Side-chain recognition of a Nocardioides response regulator by a nanobody

The target was a response regulator from Nocardioides, or possibly one domain of it: MTRILVTDDDDDIREFVSFVLARAGHDVSTARDGAEAIAFLTAEHFDLLVVDQHMPHATGAEVLLALRQRDPRTKALLMSGDHDMQSDAEVAEVQPHFLRKPFNLTSLMAAVNALVGDDTVPSSVVPA

The starting nanobody, numbered sequentially along its chain, was: QVQLVESGGGSVQAGGSLRLSCAASGYTPGILLMAWFRQAPGKGDERVAVIYPIIGTTNYADSVKGRFTISQDNAKNTVYLQMNSLKPEDTALYYCASRLFEDLTAGYRNWGQGTQVTVSS

The predicted pose of the binder on its target:
């Protein structure tokens, strides 16, 4: 059983992603913003953080940067659109794995399984 | 683009039932959800029911929970709203809308024209 935190301020996307991952057998918690996500991350360990890049007050990359300084073992999947990929300085520093928007059930599960199915996250990541 | 057409509205006495339909036509890309909204006189829009077609999950506003049921018929590209135990406060223009995976940042993309439901005491 893999512990996953799903963070997105969009109620509909958060509900879809959390339901799909729970149905796949994962232990899923949800957060509506970065403050809730940090509260969860402070209280307990997660194997995977799935986080949206565009949220009010704090970006997904900002949450990931804070997490990396606390627990570099937690894997990260950043949900991001075309115009927000890799060129952002904060994103380049964290070097997360991406779930490209638009996504569907198949692409979501493929991205998650690549991270929690085995340790296939690249050991070296080229700086942006 | 997706075109949405509602039907099934009308007048009914309190305690009665109606079944609304929302037929989708045209190009239908990946749909995240289909929803029913209502706008009562002098009130803002309320999302009363939603279905996520791929996973089958549904959600309802507290005001209609237990009385309304959303369902789908994928063979007909149609979403239904079964409305039971209707009350005068359910009187509103009912309309359907969709959100698409390709357009997650845009909110609801396609809207129907609406169908009037009137519930008399």

All structures and effects on binding described here were inferred by computation, and none was observed in an experiment.

1. The first step was L33V/Y52T. Binder L33, in CDR1, lay against target D12, while Y52, in CDR2, hydrogen-bonded to target E15 and rested on E15 and F16. With these edits, predicted affinity fell far below that of the starting design, which remained the running best. No reliable bound arrangement emerged. Both replacements are shorter and branch close to the backbone, so they may have failed to reach the target helix, though neither could be blamed individually.

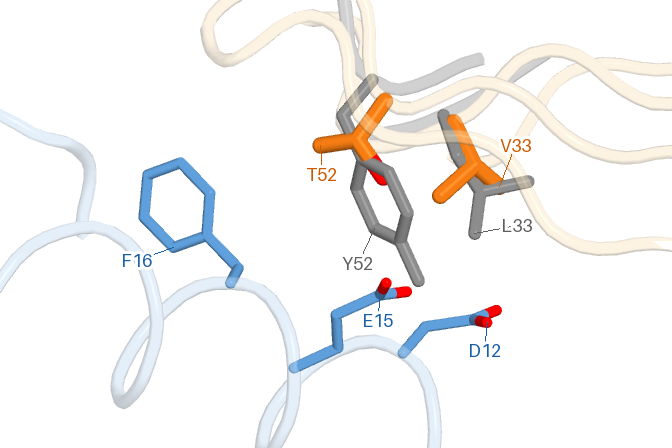
L33V/Y52T beside target D12, E15 and F16, with old side chains in gray, new ones in orange and target residues in blue. Each close-up shows one of several predicted models, with close polar atoms joined by dashes; the text goes by what most predictions agree on, which may be fewer bonds.

2. R99K/L104I changed two CDR3 residues. R99 formed salt bridges with target D10 and D12, and L104 nestled against target I13, K101 and F103. In this variant, modelled recognition was much poorer than in the running best, and the binder could not be placed with confidence. Lysine keeps the charge but lacks the broad guanidinium group that can span two carboxylates, while isoleucine keeps the volume but alters the shape. Either difference could have mattered.

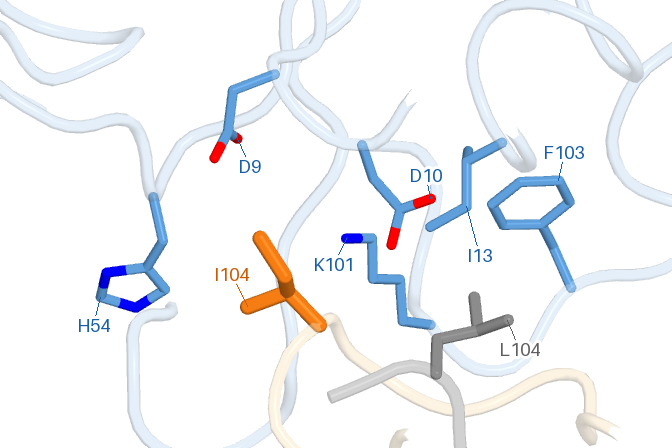
L104I, with the variant overlaid on the earlier pose, near target I13, K101 and F103.

3. L104I was next made alone, at the same contact with target I13, K101 and F103. Bearing this substitution, the binder was predicted to bind far less strongly, again without a dependable pose. Moving one methyl branch toward the backbone was thus sufficient, which suggested that the site or the CDR3 loop depended on the shape of leucine as well as its hydrophobicity. It also meant that the previous step said little about R99K.

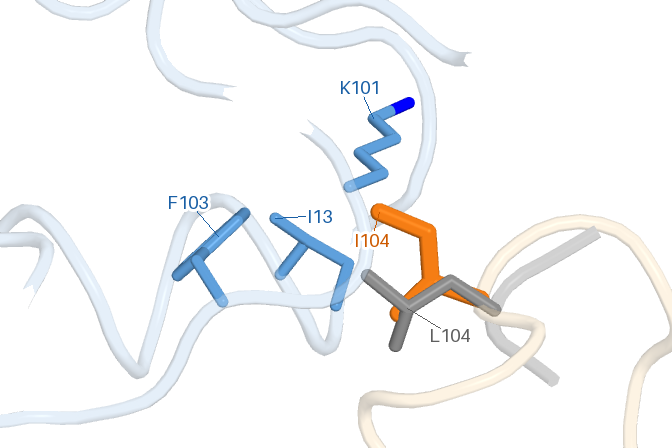
L104I beside target I13, K101 and F103.

4. T57S removed a methyl group from a CDR2 residue that only grazed target F19. In the prediction, the edit seemed roughly binding-neutral, and it was not kept. S57 rested against F19 and hydrogen-bonded to target E15, while binder Y52 lost its own bond to E15. One hydroxyl appeared to have replaced another at the same carboxylate, with little net gain.

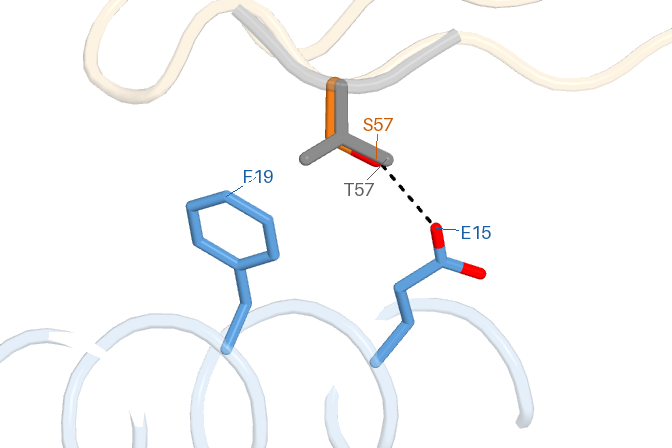
T57S near target E15 and F19, with the old binder overlaid on the new pose.

5. Y52K/I55V altered two CDR2 residues. Y52 engaged target E15 and F16, and I55 covered the hydrophobic patch of target F16, F19 and V20. Once the binder carried both edits, its computed affinity dropped sharply, and no trustworthy complex was obtained. Lysine could in principle pair with E15, but it offers no ring to F16, and valine covers less surface than isoleucine. Reduced nonpolar contact was a plausible cause, although the two effects were not separated.

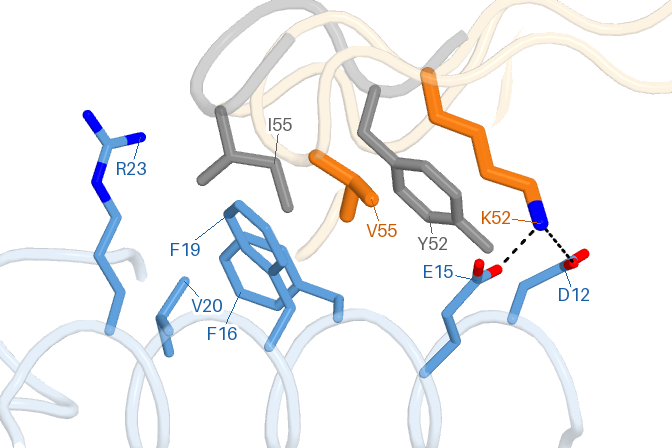
Y52K/I55V among target E15, F16, F19 and V20.

6. P29S/I54T combined an edit in CDR1, where P29 had no lasting contact with the target, with one in CDR2, where I54 leaned on target L105. Predicted recognition was improved over the running best, and both edits were carried forward. S29 stayed clear of the target, and T54 merely brushed target F16. The gains lay elsewhere: framework R47 formed a salt bridge with target E15, binder N59 settled against E15, and Y52 reached target F19. A freer CDR1 backbone or a smaller residue at 54 may have let the binder seat better on the helix, but neither edit was tested alone.

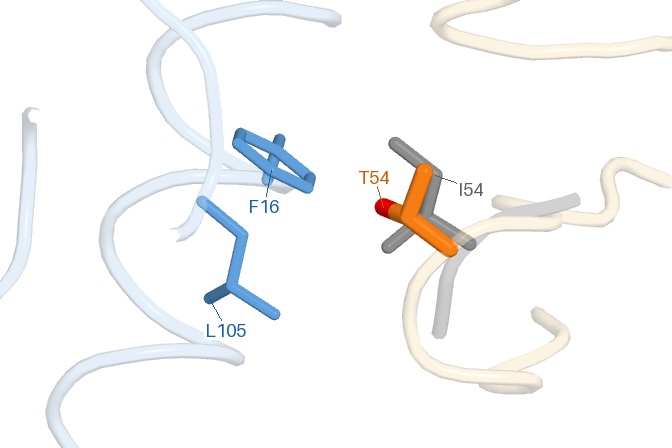
I54T near target F16 and L105.

7. Y52R/E102L was made on the new running best. Y52 now hydrogen-bonded to target E15 and the backbone of D12, and lay across E15, F16 and F19. Binder E102, in CDR3, only skimmed target P102. Bearing these substitutions, the binder was expected to bind much less strongly, and its position on the target became uncertain. Arginine might complement E15, but probably could not reproduce the fit of a rigid ring against two phenylalanines. A contribution from E102L could not be excluded.

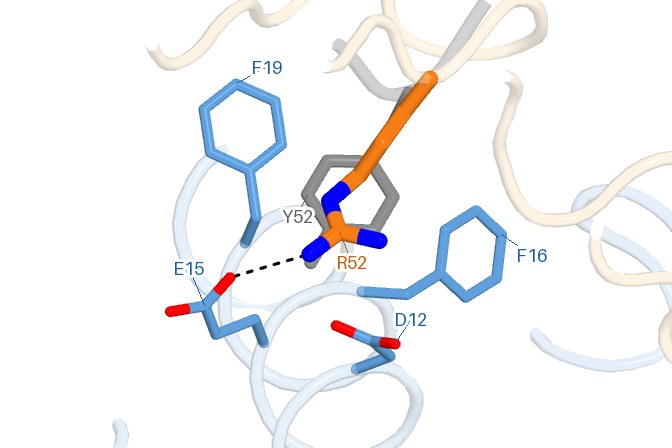
Y52R beside target D12, E15, F16 and F19.

8. L100N replaced a CDR3 leucine that made no persistent contact with the target. By the computation, the edit seemed to hurt binding severely. N100 made no such contact either, so the interface did not explain the result. One possibility was that the leucine supported the loop that presents its neighbors, R99 and F101, to the target.

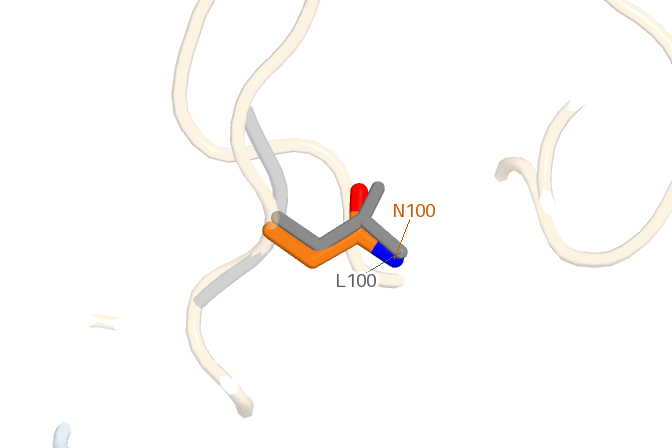
L100N, with no target residue close enough to be drawn.

9. F101L/Y108R changed two CDR3 aromatics. F101 touched target F16 and N104, while Y108 lay against target D12 and hydrogen-bonded to it. With this pair in place, predicted affinity held about steady, and the running best was unchanged. L101 retained only the N104 contact, and R108 did not engage the target. Binder R109 gained a salt bridge with D12 as R47 lost its own, and I55 gained contacts with target F19 and R23. Binder Y52 lost its bond to the D12 backbone, and N59 drew back from its close fit on target E15. These gains and losses may have cancelled.

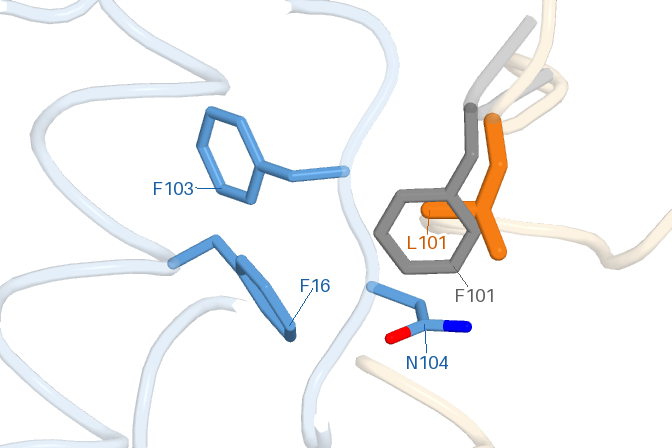
F101L near target F16, F103 and N104.

10. T57S was tried again, now that binder T57 rested on target F19 and hydrogen-bonded to target R23. In this variant, modelled recognition was about equal to that of the running best, and the edit was left behind. S57 kept the F19 contact without the bond to R23, and binder I55 gained contact with F19. In both backgrounds, the threonine methyl appeared dispensable.

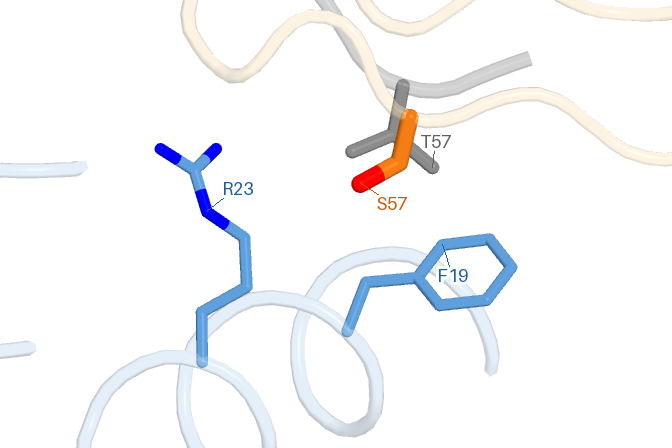
T57S beside target F19 and R23.

11. L33K/R99K edited two binder residues that lay against target D12, with R99 also forming salt bridges to D12 and D10. Bearing the two lysines, the binder was predicted to bind far more weakly, and no credible pose was found. Adding positive charge near an acidic patch was therefore not enough. The cost may have come from confining a charged group where leucine had fitted, from losing the geometry of arginine, or from both.

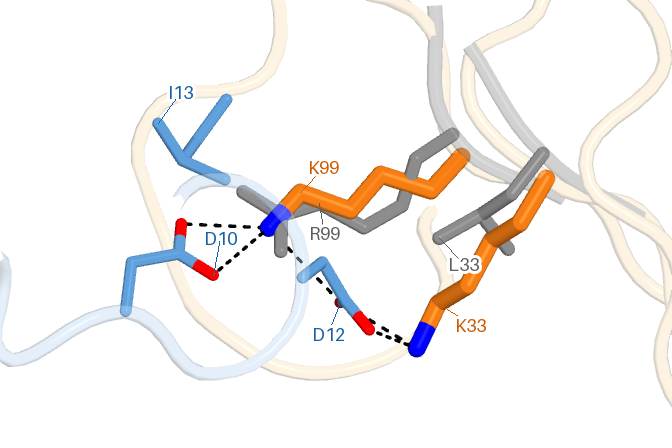
L33K/R99K near target D10, D12 and I13.

12. L33E changed only the leucine adjoining target D12. The calculation suggested that the edit badly hurt binding, and it yielded no well-defined complex. A glutamate here would probably repel D12 and be costly to shield from water. Valine and lysine had also fared poorly, albeit alongside other edits, so a need for a nonpolar side chain with the reach of leucine fitted all three results.

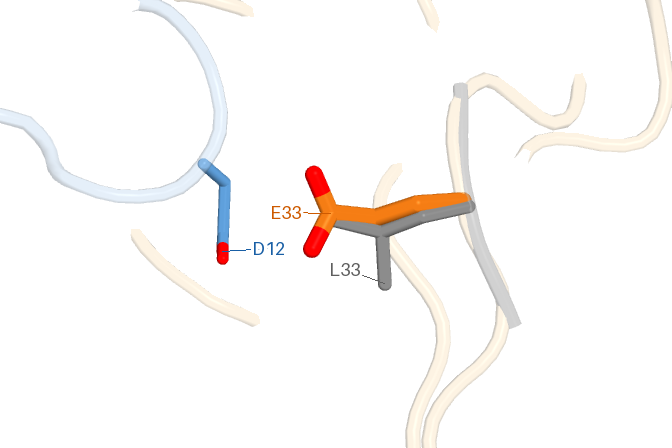
L33E beside target D12, with the variant overlaid on the earlier pose.

13. Y52P replaced the tyrosine that hydrogen-bonded to target D12 and E15 and covered F16 and F19. With proline there, the binder's expected affinity fell steeply, and its placement was unresolved. This edit showed that a change at position 52 could be damaging by itself. Proline removes both the aromatic ring and the hydroxyl, and it may also have distorted the CDR2 backbone.

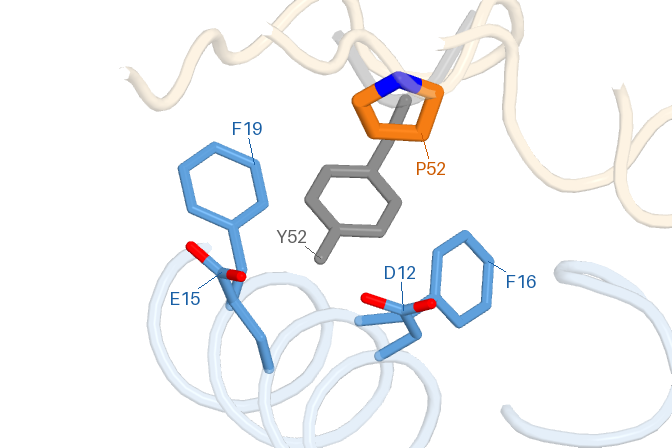
Y52P beside target D12, E15, F16 and F19.

14. Y52H/L104W involved the same tyrosine and the CDR3 leucine that now fitted against target I13, K101, P102 and F103. In this variant, computed recognition was far poorer than in the running best, with no convincing bound arrangement. Histidine is aromatic but shorter and more polar than tyrosine, and tryptophan may have been too bulky for a site that had not accepted even isoleucine. The share of each edit remained unknown.

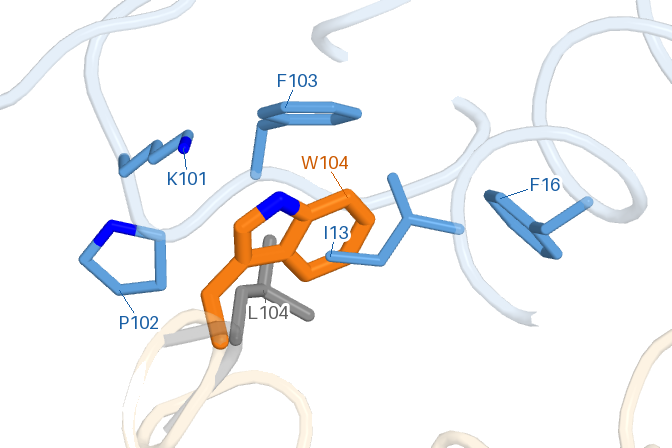
L104W near target I13, F16, K101, P102 and F103.

15. Y108G removed the CDR3 side chain that lay against target D12 and hydrogen-bonded to it. Bearing this substitution, the binder was predicted to bind much more strongly, and it became the running best. G108 itself stayed off the target, but binder R109 formed a salt bridge with D12, and I55 gained contacts with target F19 and R23. Three interactions were lost: binder R47 with D12, Y52 with the D12 backbone, and T57 with R23. A similar rearrangement had followed F101L/Y108R, suggesting that the tyrosine had kept R109 from D12. The earlier variant may have gained nothing overall because it also gave up F101, or because arginine lacked the small size and backbone freedom of glycine.

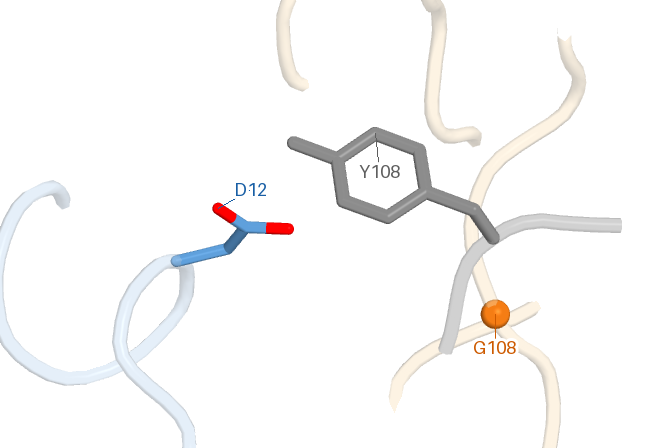
Y108G beside target D12.

16. L32H/I55Y altered CDR1 residue L32, which touched target F16, and CDR2 residue I55. The latter now contacted target F16, F19, V20, R23 and L105, and its backbone hydrogen-bonded to R23. In the model, the pair seemed to hurt binding greatly, and no reliable pose remained. Histidine would bring polarity to a hydrophobic contact, and tyrosine might crowd a surface that isoleucine already fitted. Either could account for the loss.

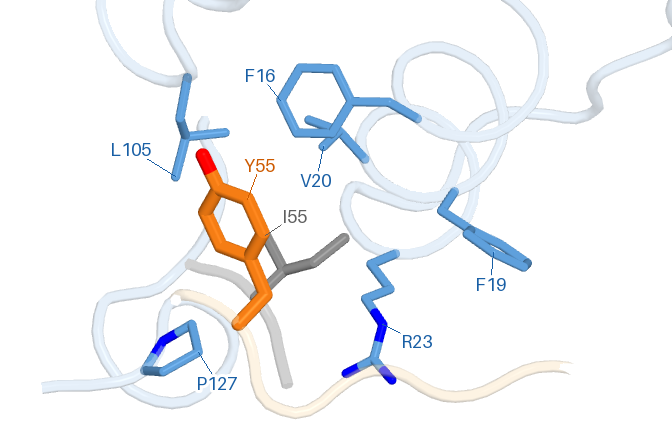
I55Y among target F16, F19, V20, R23 and L105.

The best design overall carried P29S/I54T/Y108G. It had a confidently modelled interface and was predicted to bind far better than the starting nanobody.

Its sequence was: QVQLVESGGGSVQAGGSLRLSCAASGYTSGILLMAWFRQAPGKGDERVAVIYPTIGTTNYADSVKGRFTISQDNAKNTVYLQMNSLKPEDTALYYCASRLFEDLTAGGRNWGQGTQVTVSS

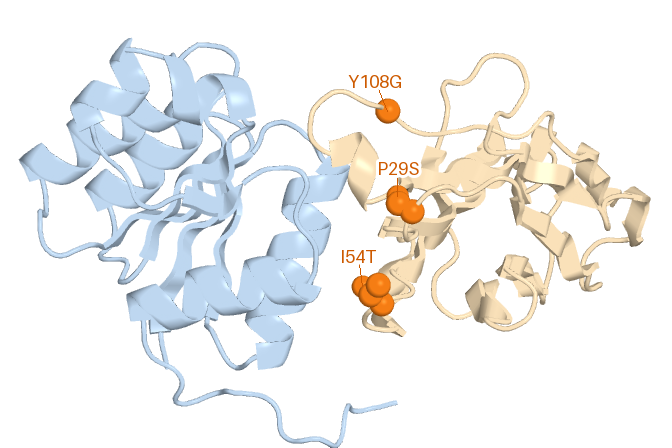
The whole final complex, with the target in pale blue, the binder in pale orange and the side chains that differ from the start as orange spheres.

Taken together, the predictions favored a binder that met the target's acidic residues with well-placed arginines and its hydrophobic surface with closely fitting nonpolar groups. Binder R99 paired with target D10 and D12, R109 with D12, and R47 with E15, which also accepted hydrogen bonds from binder Y52 and N59. The helical patch of target F16, F19 and V20 was covered by binder Y52 and I55, with L32 and F101 adding to the contact at F16. Tyrosine suited position 52, probably because it served the polar and nonpolar surfaces at once. Leucine was preferred at binder position 33, beside target D12, and at 104, against target I13, P102 and F103. Glycine was favored at 108, apparently leaving room for R109, while either threonine or serine served at 57.

The predictions argued against charge at binder position 33, proline at 52, isoleucine at 104 and asparagine at 100, even though that last position lay off the interface. Other replacements of Y52, and those of L32, I55 and R99, fared badly only in combination with further edits, so the case for retaining those residues in the face of such changes was suggestive rather than conclusive.